The binder, a nanobody, covered a patch of its target where several β-strands meet the loops beside them, including the loop at the target's N-terminus. The target was the peptide methionine sulfoxide reductase MsrA, an enzyme that repairs oxidized methionine in proteins.

Target sequence: MTTHLPTGFETAIFGMGCFWGAERLLWQLEGVTSTAVGYAGGHTANPTYKDICYLDTGHAEVVQVVFNPAQITYQMLLKTFWESHNPTQGMRQGNDVGSQYRSMIMYTTETQRVEALASKDIYNEQLSAARYPAITTEIIAATEFFMAEEYHQRYLEKNPNGYCGIGGTGVSCPIASIHA

Starting nanobody sequence: QVQLQESGGGLVQAGGSLTLSCAVSGLTFSILLMGWFRQAPGKEREFVAAIFWPGGGTIYTDSVKGRFTISRDNAKNTVFLQMNSLKPEDTAVYYCAALVGPGTFDLSSESDYDYWGQGTQVTVSS

Folding the sequences together gives this model.
Amino acid sequence: MTTHLPTGFETAIFGMGCFWGAERLLWQLEGVTSTAVGYAGGHTANPTYKDICYLDTGHAEVVQVVFNPAQITYQMLLKTFWESHNPTQGMRQGNDVGSQYRSMIMYTTETQRVEALASKDIYNEQLSAARYPAITTEIIAATEFFMAEEYHQRYLEKNPNGYCGIGGTGVSCPIASIHA
Amino acid sequence: QVQLQESGGGLVQAGGSLTLSCAVSGLTFSILLMGWFRQAPGKEREFVAAIFWPGGGTIYTDSVKGRFTISRDNAKNTVFLQMNSLKPEDTAVYYCAALVGPGTFDLSSESDYDYWGQGTQVTVSS
Repeated sequence: MTTHLPTGFETAIFGMGCFWGAERLLWQLEGVTSTAVGYAGGHTANPTYKDICYLDTGHAEVVQVVFNPAQITYQMLLKTFWESHNPTQGMRQGNDVGSQYRSMIMYTTETQRVEALASKDIYNEQLSAARYPAITTEIIAATEFFMAEEYHQRYLEKNPNGYCGIGGTGVSCPIASIHA
Repeated sequence: QVQLQESGGGLVQAGGSLTLSCAVSGLTFSILLMGWFRQAPGKEREFVAAIFWPGGGTIYTDSVKGRFTISRDNAKNTVFLQMNSLKPEDTAVYYCAALVGPGTFDLSSESDYDYWGQGTQVTVSS
């Protein structure tokens, strides 16, 4: 008999506004092994929080998720992503204005790319029916993930009454998800 | 360059305890997880435990569950392996390893880890 050691871990990376709220949403899902908040998708190396706030780095605030597909599917991560923020707002999320708050999916496998693109088409139809603008989410291959400063990690666990600047549109994303 | 330095190995009686540490030095961009492997004489190197960075779960191979605890000090980029209730079959060279993300990986696949320490010997006498 083989060990019960899990295999086939994947990473997924999402930008959906302020990464404090995004991290909390994702670490609460059963089957998510680890989360980290950071910066990605820009053109500078080793950015700090101050850099992304005050310089033209091109990086977004993102959450890196380690998950086991046997326990939670990428489709379920996508459903959570689409339903938890407004992906039509361009270079902002709610009251958080700036390119660092843009909606983003960074895929790490070809399967993730195909699923992310298909889910965008599905959700765009639902948003259109609800009279929202088109999705502005950037969907790209994962680039280097720059871990944010330690005080940002699990911020809302450490500070339960802290700022959470993301909220969904109220429009359901009808993609299939399967939990084991 | 990134370097991993294990310490804390030695000779211990069965039933005893040891703490291994692994210090990471050099500039790292993103460590996804740190793991411990071990290689007993005449055997393949095998996965022991991993801890996800900067925070997250821990995972252990079945033979060490309840006896070994992996932990970390975020400020010092140091990982620890507390080994209690040691058995002669725990005798091995213990290696620290780091896996840099993002990507796909198996915890037990040595080729998925990007950086390795030189190993520290643990010998458990009966």

Much of this surface is nonpolar. On the target, L5, P6 and F9 lie in the N-terminal loop, I13 and V66 in strands, and A142, F145 and M147 in another loop. Polar groups sit among them, including E10, T11, T33 and S34. The starting binder met this patch with all three CDRs. In CDR2, F52 packed against target T33, S34 and V66, and P54 against A36, M147 and Q153. In CDR3, G103 and F105 made backbone hydrogen bonds to T11 and F9, while the D106 side chain hydrogen-bonded to the backbone of G8.

All structures and all outcomes here, good or bad, were computed; nothing was measured in a laboratory. Each design was compared with the current lead, which at first was the starting sequence.

## Design 1: G101→A / T104→N

This design changed two CDR3 residues, G101→A and T104→N, and the modelled interface deteriorated badly. The current lead stayed the starting sequence. There, T104 packed against target E10 and G101 only grazed Q64. With both substitutions the model settled on no reliable arrangement, so the new contacts cannot be read and the cause stays open.

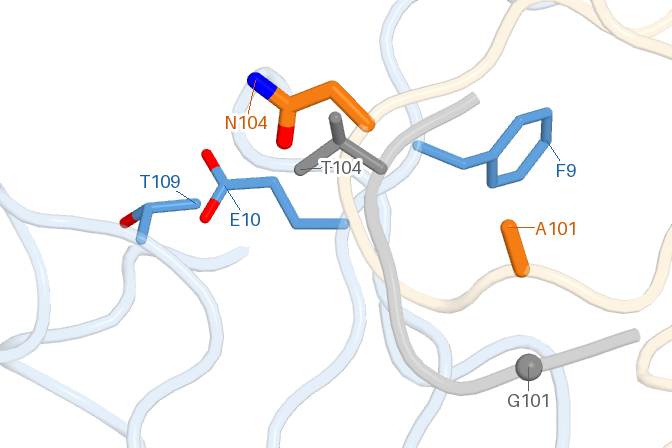
Binder substitutions T104→N and G101→A near target F9, E10 and T109, with the old side chains gray, the new ones orange and the target's residues blue. These views use one predicted model apiece and draw its polar contacts as dashes; the discussion ignores those that don't recur across predictions.

## Design 2: I59→Y / S108→N

I59→Y in CDR2 was paired with S108→N in CDR3. The modelled interface improved, and both substitutions were carried into a new current lead. I59 had only brushed target L5, P6 and F9; Y59 packed against L5 and P6. N108 likewise packed on L5, where S108 had made slight contact. The larger side chains probably covered more of this nonpolar loop, though the two shares cannot be separated.

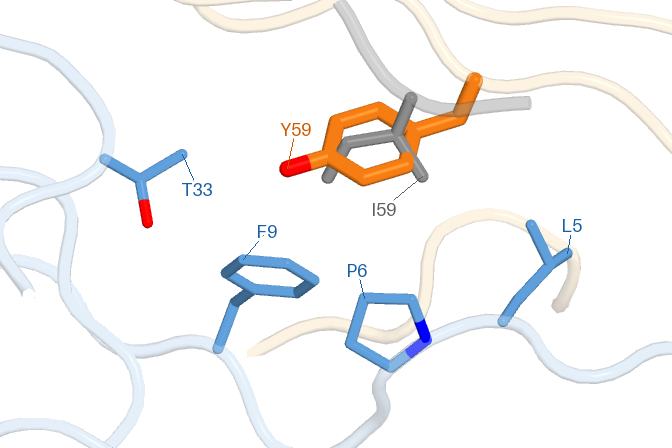
Binder substitution I59→Y beside target L5, P6, F9 and T33.

## Design 3: L27→I / L32→G

Two CDR1 leucines were replaced, L27→I and L32→G. The modelled interface deteriorated, and the current lead was kept. L32 had packed on target T11 and V66, whereas G32 had only a faint contact with M147. P102 also lost its packing on I13 and A142. Glycine has no side chain to fill the space leucine occupied, which likely contributed; L27 had touched N46 only lightly.

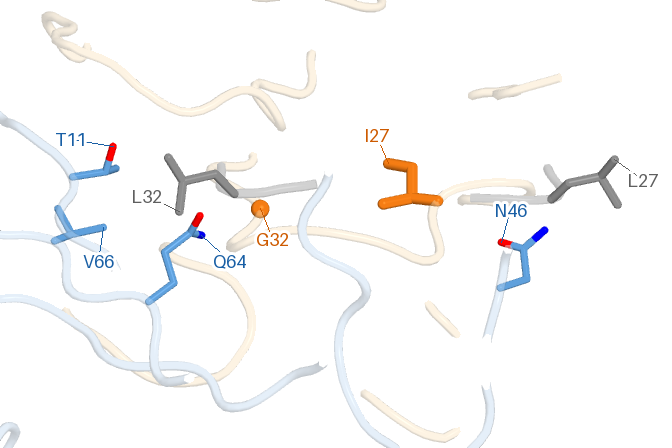
Binder substitutions L32→G and L27→I near target T11, N46, Q64 and V66.

## Design 4: F52→I / F105→L

Here two phenylalanines gave way to aliphatic residues, F52→I in CDR2 and F105→L in CDR3. The modelled interface became far worse, so neither substitution was kept. F52 had packed on target F9, T33, S34 and V66; I52 kept only V66. L105 retained the backbone hydrogen bond to F9 but lost the side-chain packing there. The loss of two broad aromatic rings is a plausible reason.

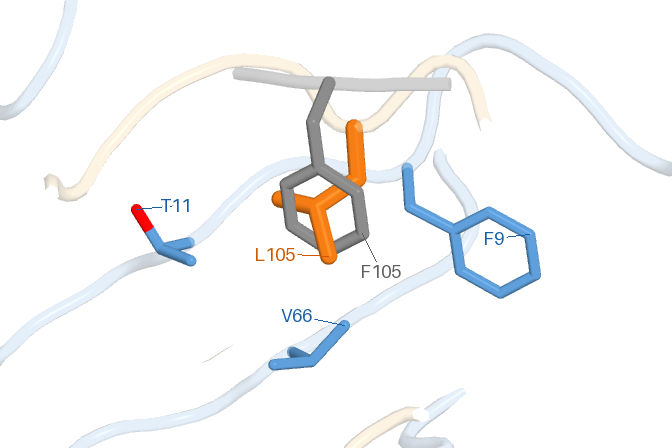
Binder substitution F105→L near target F9, T11 and V66.

## Design 5: D106→L / L107→W

Neighbouring CDR3 residues were changed, D106→L and L107→W, and a large deterioration of the modelled interface followed. The current lead did not change. In it, D106 packed on target T7 and its side chain hydrogen-bonded to the backbone of G8, while L107 packed on F9. Leucine cannot make that hydrogen bond, which may have mattered, but the model gave no dependable pose to show what replaced it.

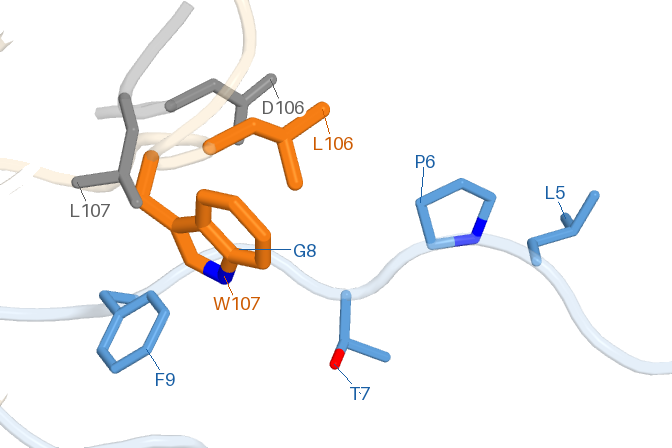
Binder substitutions D106→L and L107→W near target L5, P6, T7, G8 and F9.

## Design 6: P54→I / L107→S

With P54→I in CDR2 and L107→S in CDR3, the modelled interface deteriorated sharply, and the current lead stood. I54 gained a backbone hydrogen bond to target S34 and held M147, but lost A36 and Q153. S107 exchanged packing on F9 for a side-chain hydrogen bond to the backbone of P6. Y59 also came away from L5. A small polar serine probably suited this nonpolar loop less well than leucine.

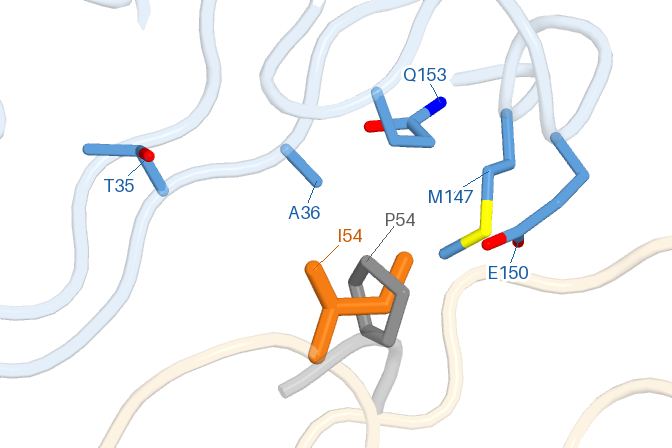
Binder substitution P54→I near target T35, A36, M147, E150 and Q153.

## Design 7: F29→L / P54→M

F29→L in CDR1 was joined to P54→M in CDR2. The modelled interface improved, and this design became the current lead, carrying both substitutions. M54 kept its packing on target M147 and Q153, gave up A36, and gained a backbone hydrogen bond to S34. G56 now formed a backbone hydrogen bond with T33, and L107 reached P6 as well as F9. Methionine's long, nonpolar side chain may suit M147; L29, like F29, only skimmed that residue.

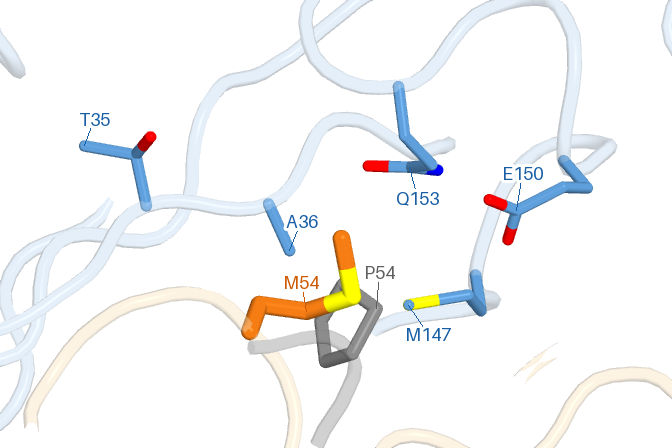
Binder substitution P54→M near target T35, A36, M147, E150 and Q153.

## Design 8: Y59→I / G103→H

This design returned position 59 to its starting residue, Y59→I, and added G103→H in CDR3. The modelled interface deteriorated severely, and the substitutions were dropped. I59 barely met target L5 and lost P6. H103 kept one backbone hydrogen bond to T11 but not the other. A bulky side chain in place of glycine may have disturbed that close backbone pairing.

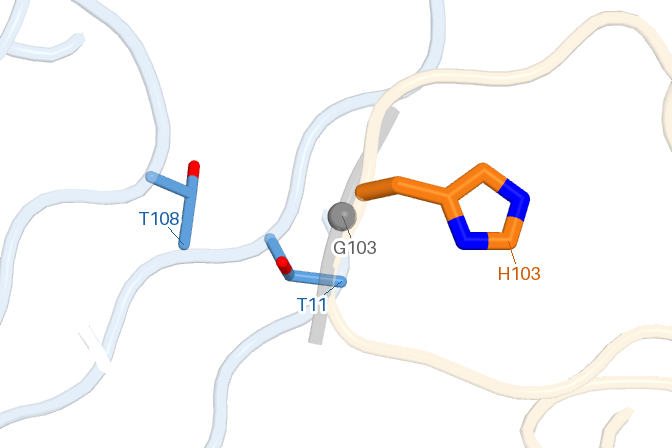
Binder substitution G103→H near target T11 and T108.

## Design 9: S30→Q / N108→L

S30→Q in CDR1 and N108→L in CDR3 were tried together, and the modelled interface became much worse. The current lead remained. Q30 left target F145 for E144, while L108 kept L5 and added T2. Trading contact with an aromatic residue for contact with a charged one could have cost something, but these modest shifts do not account for so large a drop.

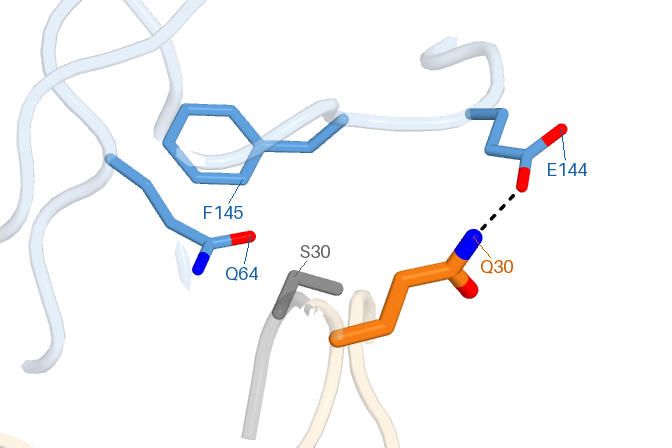
Binder substitution S30→Q near target Q64, E144 and F145.

## Design 10: L29→A / G56→R

L29→A in CDR1 came with G56→R in CDR2, and the modelled interface deteriorated. The current lead was retained. G56 had shared a backbone hydrogen bond with target T33; R56 merely grazed that residue. A29 lost even the light touch on M147. The long, charged arginine was probably hard to fit where glycine had lain close to the strand.

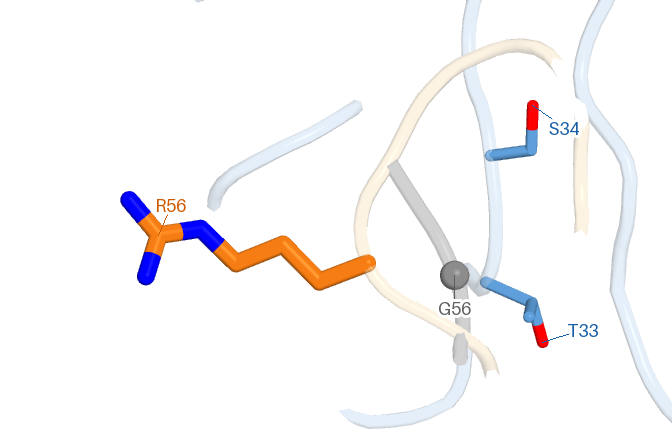
Binder substitution G56→R near target T33 and S34.

## Design 11: G103→A / L107→K

Two CDR3 substitutions, G103→A and L107→K, left the modelled interface far worse, and the current lead was unchanged. A103 preserved both backbone hydrogen bonds to target T11. K107, however, lost its packing on P6 and kept only a weak touch on F9, while F47 and Y59 also let go of the L5 and P6 loop. A charged lysine was likely a poor match for these nonpolar neighbours.

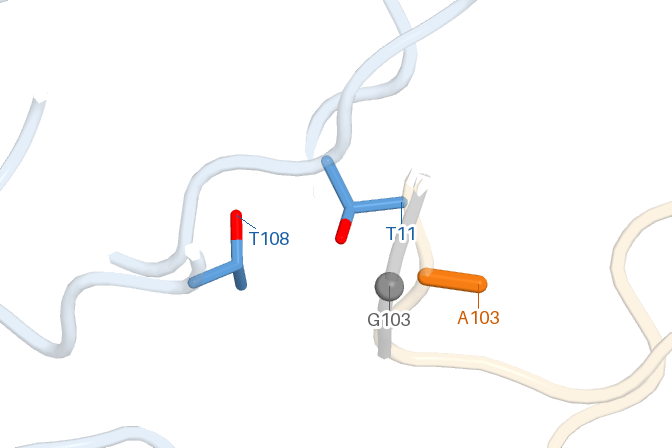
Binder substitution G103→A near target T11 and T108.

## Design 12: L32→F / F52→L

L32→F in CDR1 was combined with F52→L in CDR2. The modelled interface deteriorated strongly, and neither change was adopted. F32 moved from target T11 to Q64, and L52 held T33 but lost F9 and V66. The backbone hydrogen bonds from M54 to S34 and between G56 and T33 disappeared too. The smaller, non-aromatic L52 probably covered less of the surface.

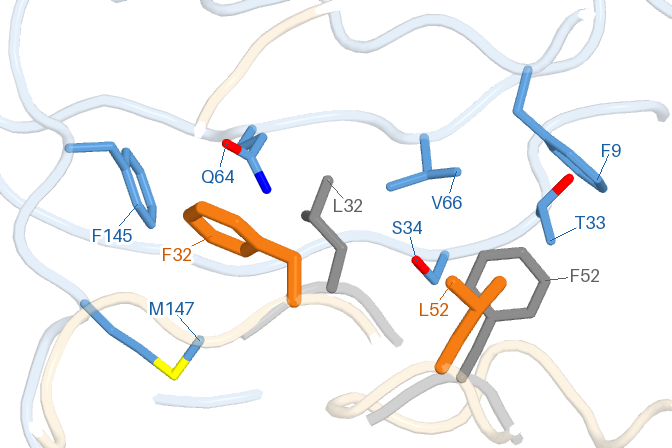
Binder substitutions F52→L and L32→F near target F9, T33, S34, Q64, V66, F145 and M147.

## Design 13: G101→P / P102→M

Adjacent CDR3 residues were altered, G101→P and P102→M. The modelled interface deteriorated, so the current lead held its place. M102 kept target A142 but exchanged I13 for T108, and P101 only skimmed T11 and Q64. L107 lost P6, though L29 gained contacts with N46 and M147. With gains and losses this mixed, the contacts do not clearly explain the result.

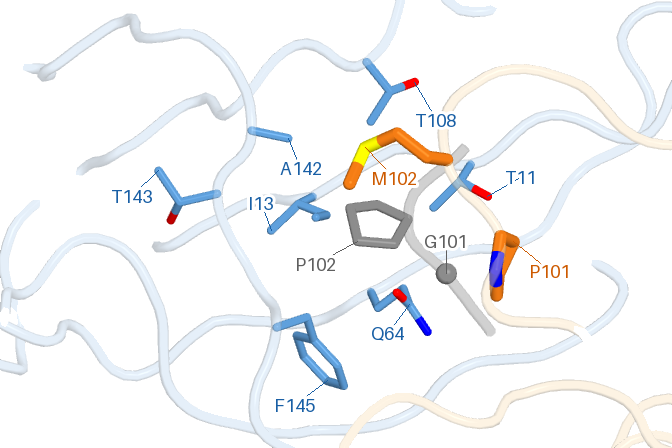
Binder substitutions P102→M and G101→P near target T11, I13, Q64, T108, A142, T143 and F145.

## Design 14: Y59→W / L107→A

Y59→W in CDR2 and L107→A in CDR3 together made the modelled interface worse. The current lead carried on unchanged. W59 packed on target P6 and F9 but gave up L5, which F47 and N108 also lost. A107 stayed on P6, with a new backbone hydrogen bond there, yet no longer packed on F9. Alanine's small side chain may simply have covered too little.

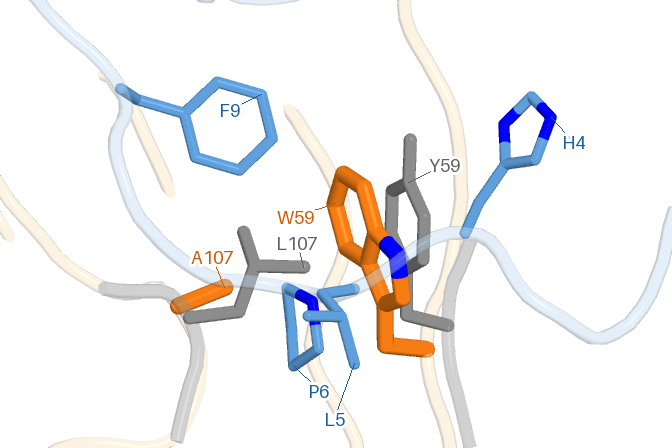
Binder substitutions Y59→W and L107→A near target H4, L5, P6 and F9.

## Design 15: M54→Y / L107→W

Larger aromatic residues were placed in CDR2 and CDR3, M54→Y and L107→W, and the modelled interface deteriorated greatly. The current lead was kept. Its M54 packed on target M147 and Q153, and its L107 on P6 and F9. The bulkier rings may not have fitted, but no trustworthy pose emerged to test that idea.

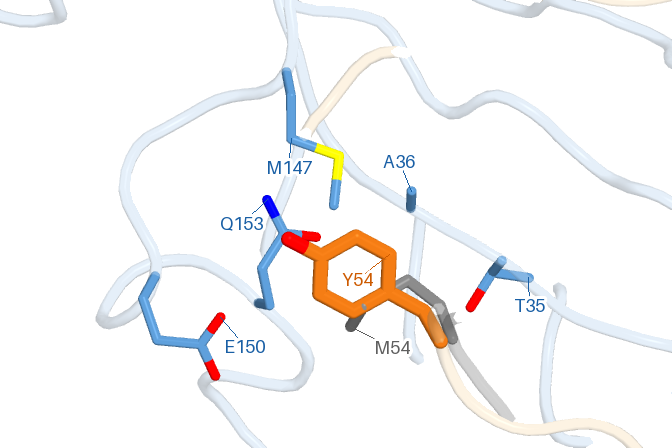
Binder substitution M54→Y, laid onto the earlier design's pose, near target T35, A36, M147, E150 and Q153.

## Design 16: F52→I / G101→E

F52→I in CDR2 was tried again, now with G101→E in CDR3. The modelled interface was far worse, and the current lead survived. I52 held target T33 but lost F9 and V66, while E101 had no lasting contact. Y59 released L5 and P102 released I13, despite new CDR1 contacts with E144 and M147. Isoleucine probably filled the phenylalanine's place incompletely.

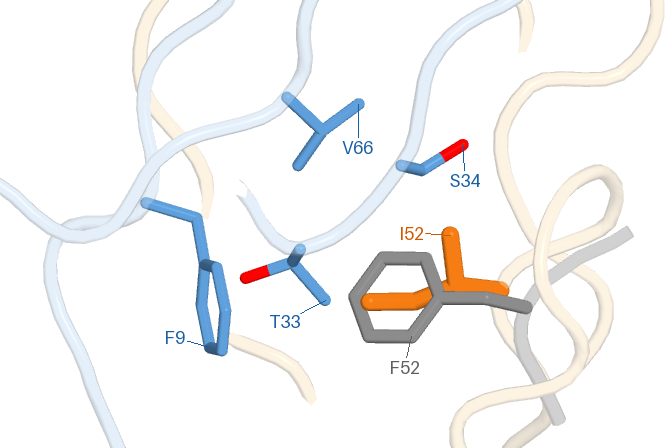
Binder substitution F52→I near target F9, T33, S34 and V66.

## Design 17: P102→K / F105→L

In CDR3, P102→K accompanied a second use of F105→L. The modelled interface deteriorated heavily, and both were discarded. P102 had packed on target I13 and A142, and F105 on F9 and V66. Putting a charge against I13 and A142 was probably unfavourable, although the model offered no reliable pose for the new side chains.

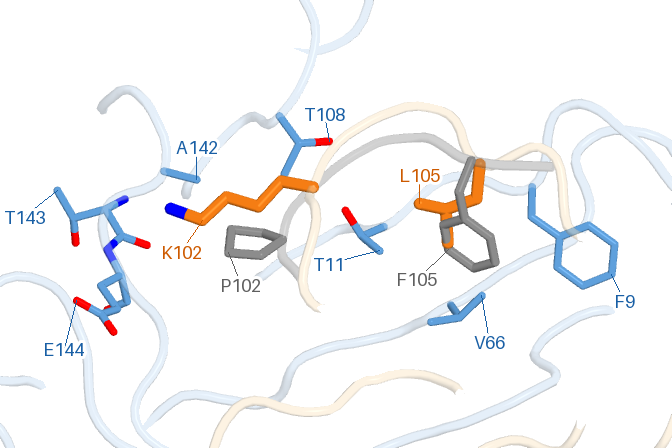
Binder substitutions F105→L and P102→K near target F9, T11, V66, T108, A142, T143 and E144.

## Design 18: T104→E / D106→G

T104→E and D106→G, both in CDR3, worsened the modelled interface, and the current lead was not replaced. E104 sat close to target E10, a like charge, while packing on T109. G106 lost both the contact with T7 and the side-chain hydrogen bond to the backbone of G8. Repulsion between the two glutamates is a likely contributor, alongside that lost bond.

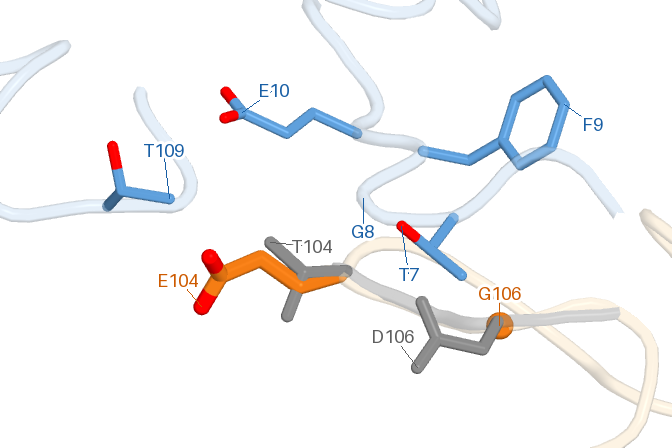
Binder substitutions T104→E and D106→G near target T7, G8, F9, E10 and T109.

## The best design and what the target wants

The overall best was design 7, which carried I59→Y, S108→N, F29→L and P54→M and was predicted to be better than the starting sequence.

Best nanobody sequence: QVQLQESGGGLVQAGGSLTLSCAVSGLTLSILLMGWFRQAPGKEREFVAAIFWMGGGTYYTDSVKGRFTISRDNAKNTVFLQMNSLKPEDTAVYYCAALVGPGTFDLNSESDYDYWGQGTQVTVSS

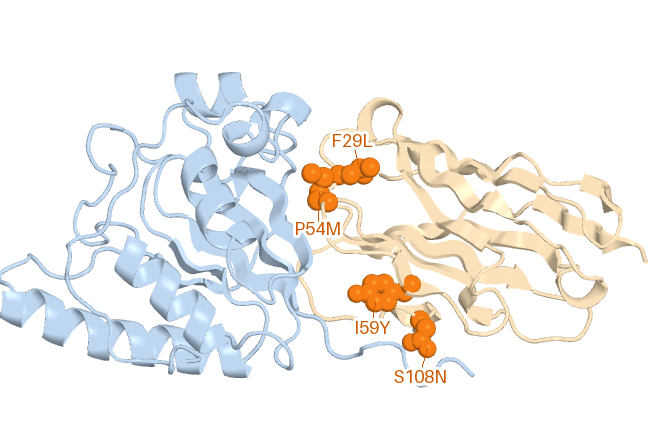
The whole final complex, with the target pale blue, the binder pale orange and the side chains that differ from the start shown as orange spheres.

Every design changed two residues at once, so these lessons describe what the predictions favored, not proven effects of single residues.

Against target F9, T33 and V66, the predictions favored phenylalanine at binder positions 52 and 105; every design with an aliphatic replacement at either fared far worse. Around L5 and P6, they favored tyrosine at 59, with isoleucine and tryptophan both appearing in weaker designs, and asparagine at 108. Leucine at 107 suited P6 and F9, and the designs with serine, lysine, alanine or tryptophan there all lost ground.

Near M147 and Q153, a flexible nonpolar methionine at 54 was favored over proline, while isoleucine and tyrosine occurred in much weaker designs. Proline at 102 suited I13 and A142, and leucine at 32 suited T11.

Backbone contacts also deserved protection. Glycine at 103 and 56 accompanied the hydrogen bonds to T11 and T33, and no replacement helped, though alanine at 103 kept its bonds. Aspartate at 106 was worth retaining for its bond to G8. The main things to avoid were a negative charge beside E10, a positive charge against the nonpolar patches, and the loss of aromatic rings from the centre of the interface.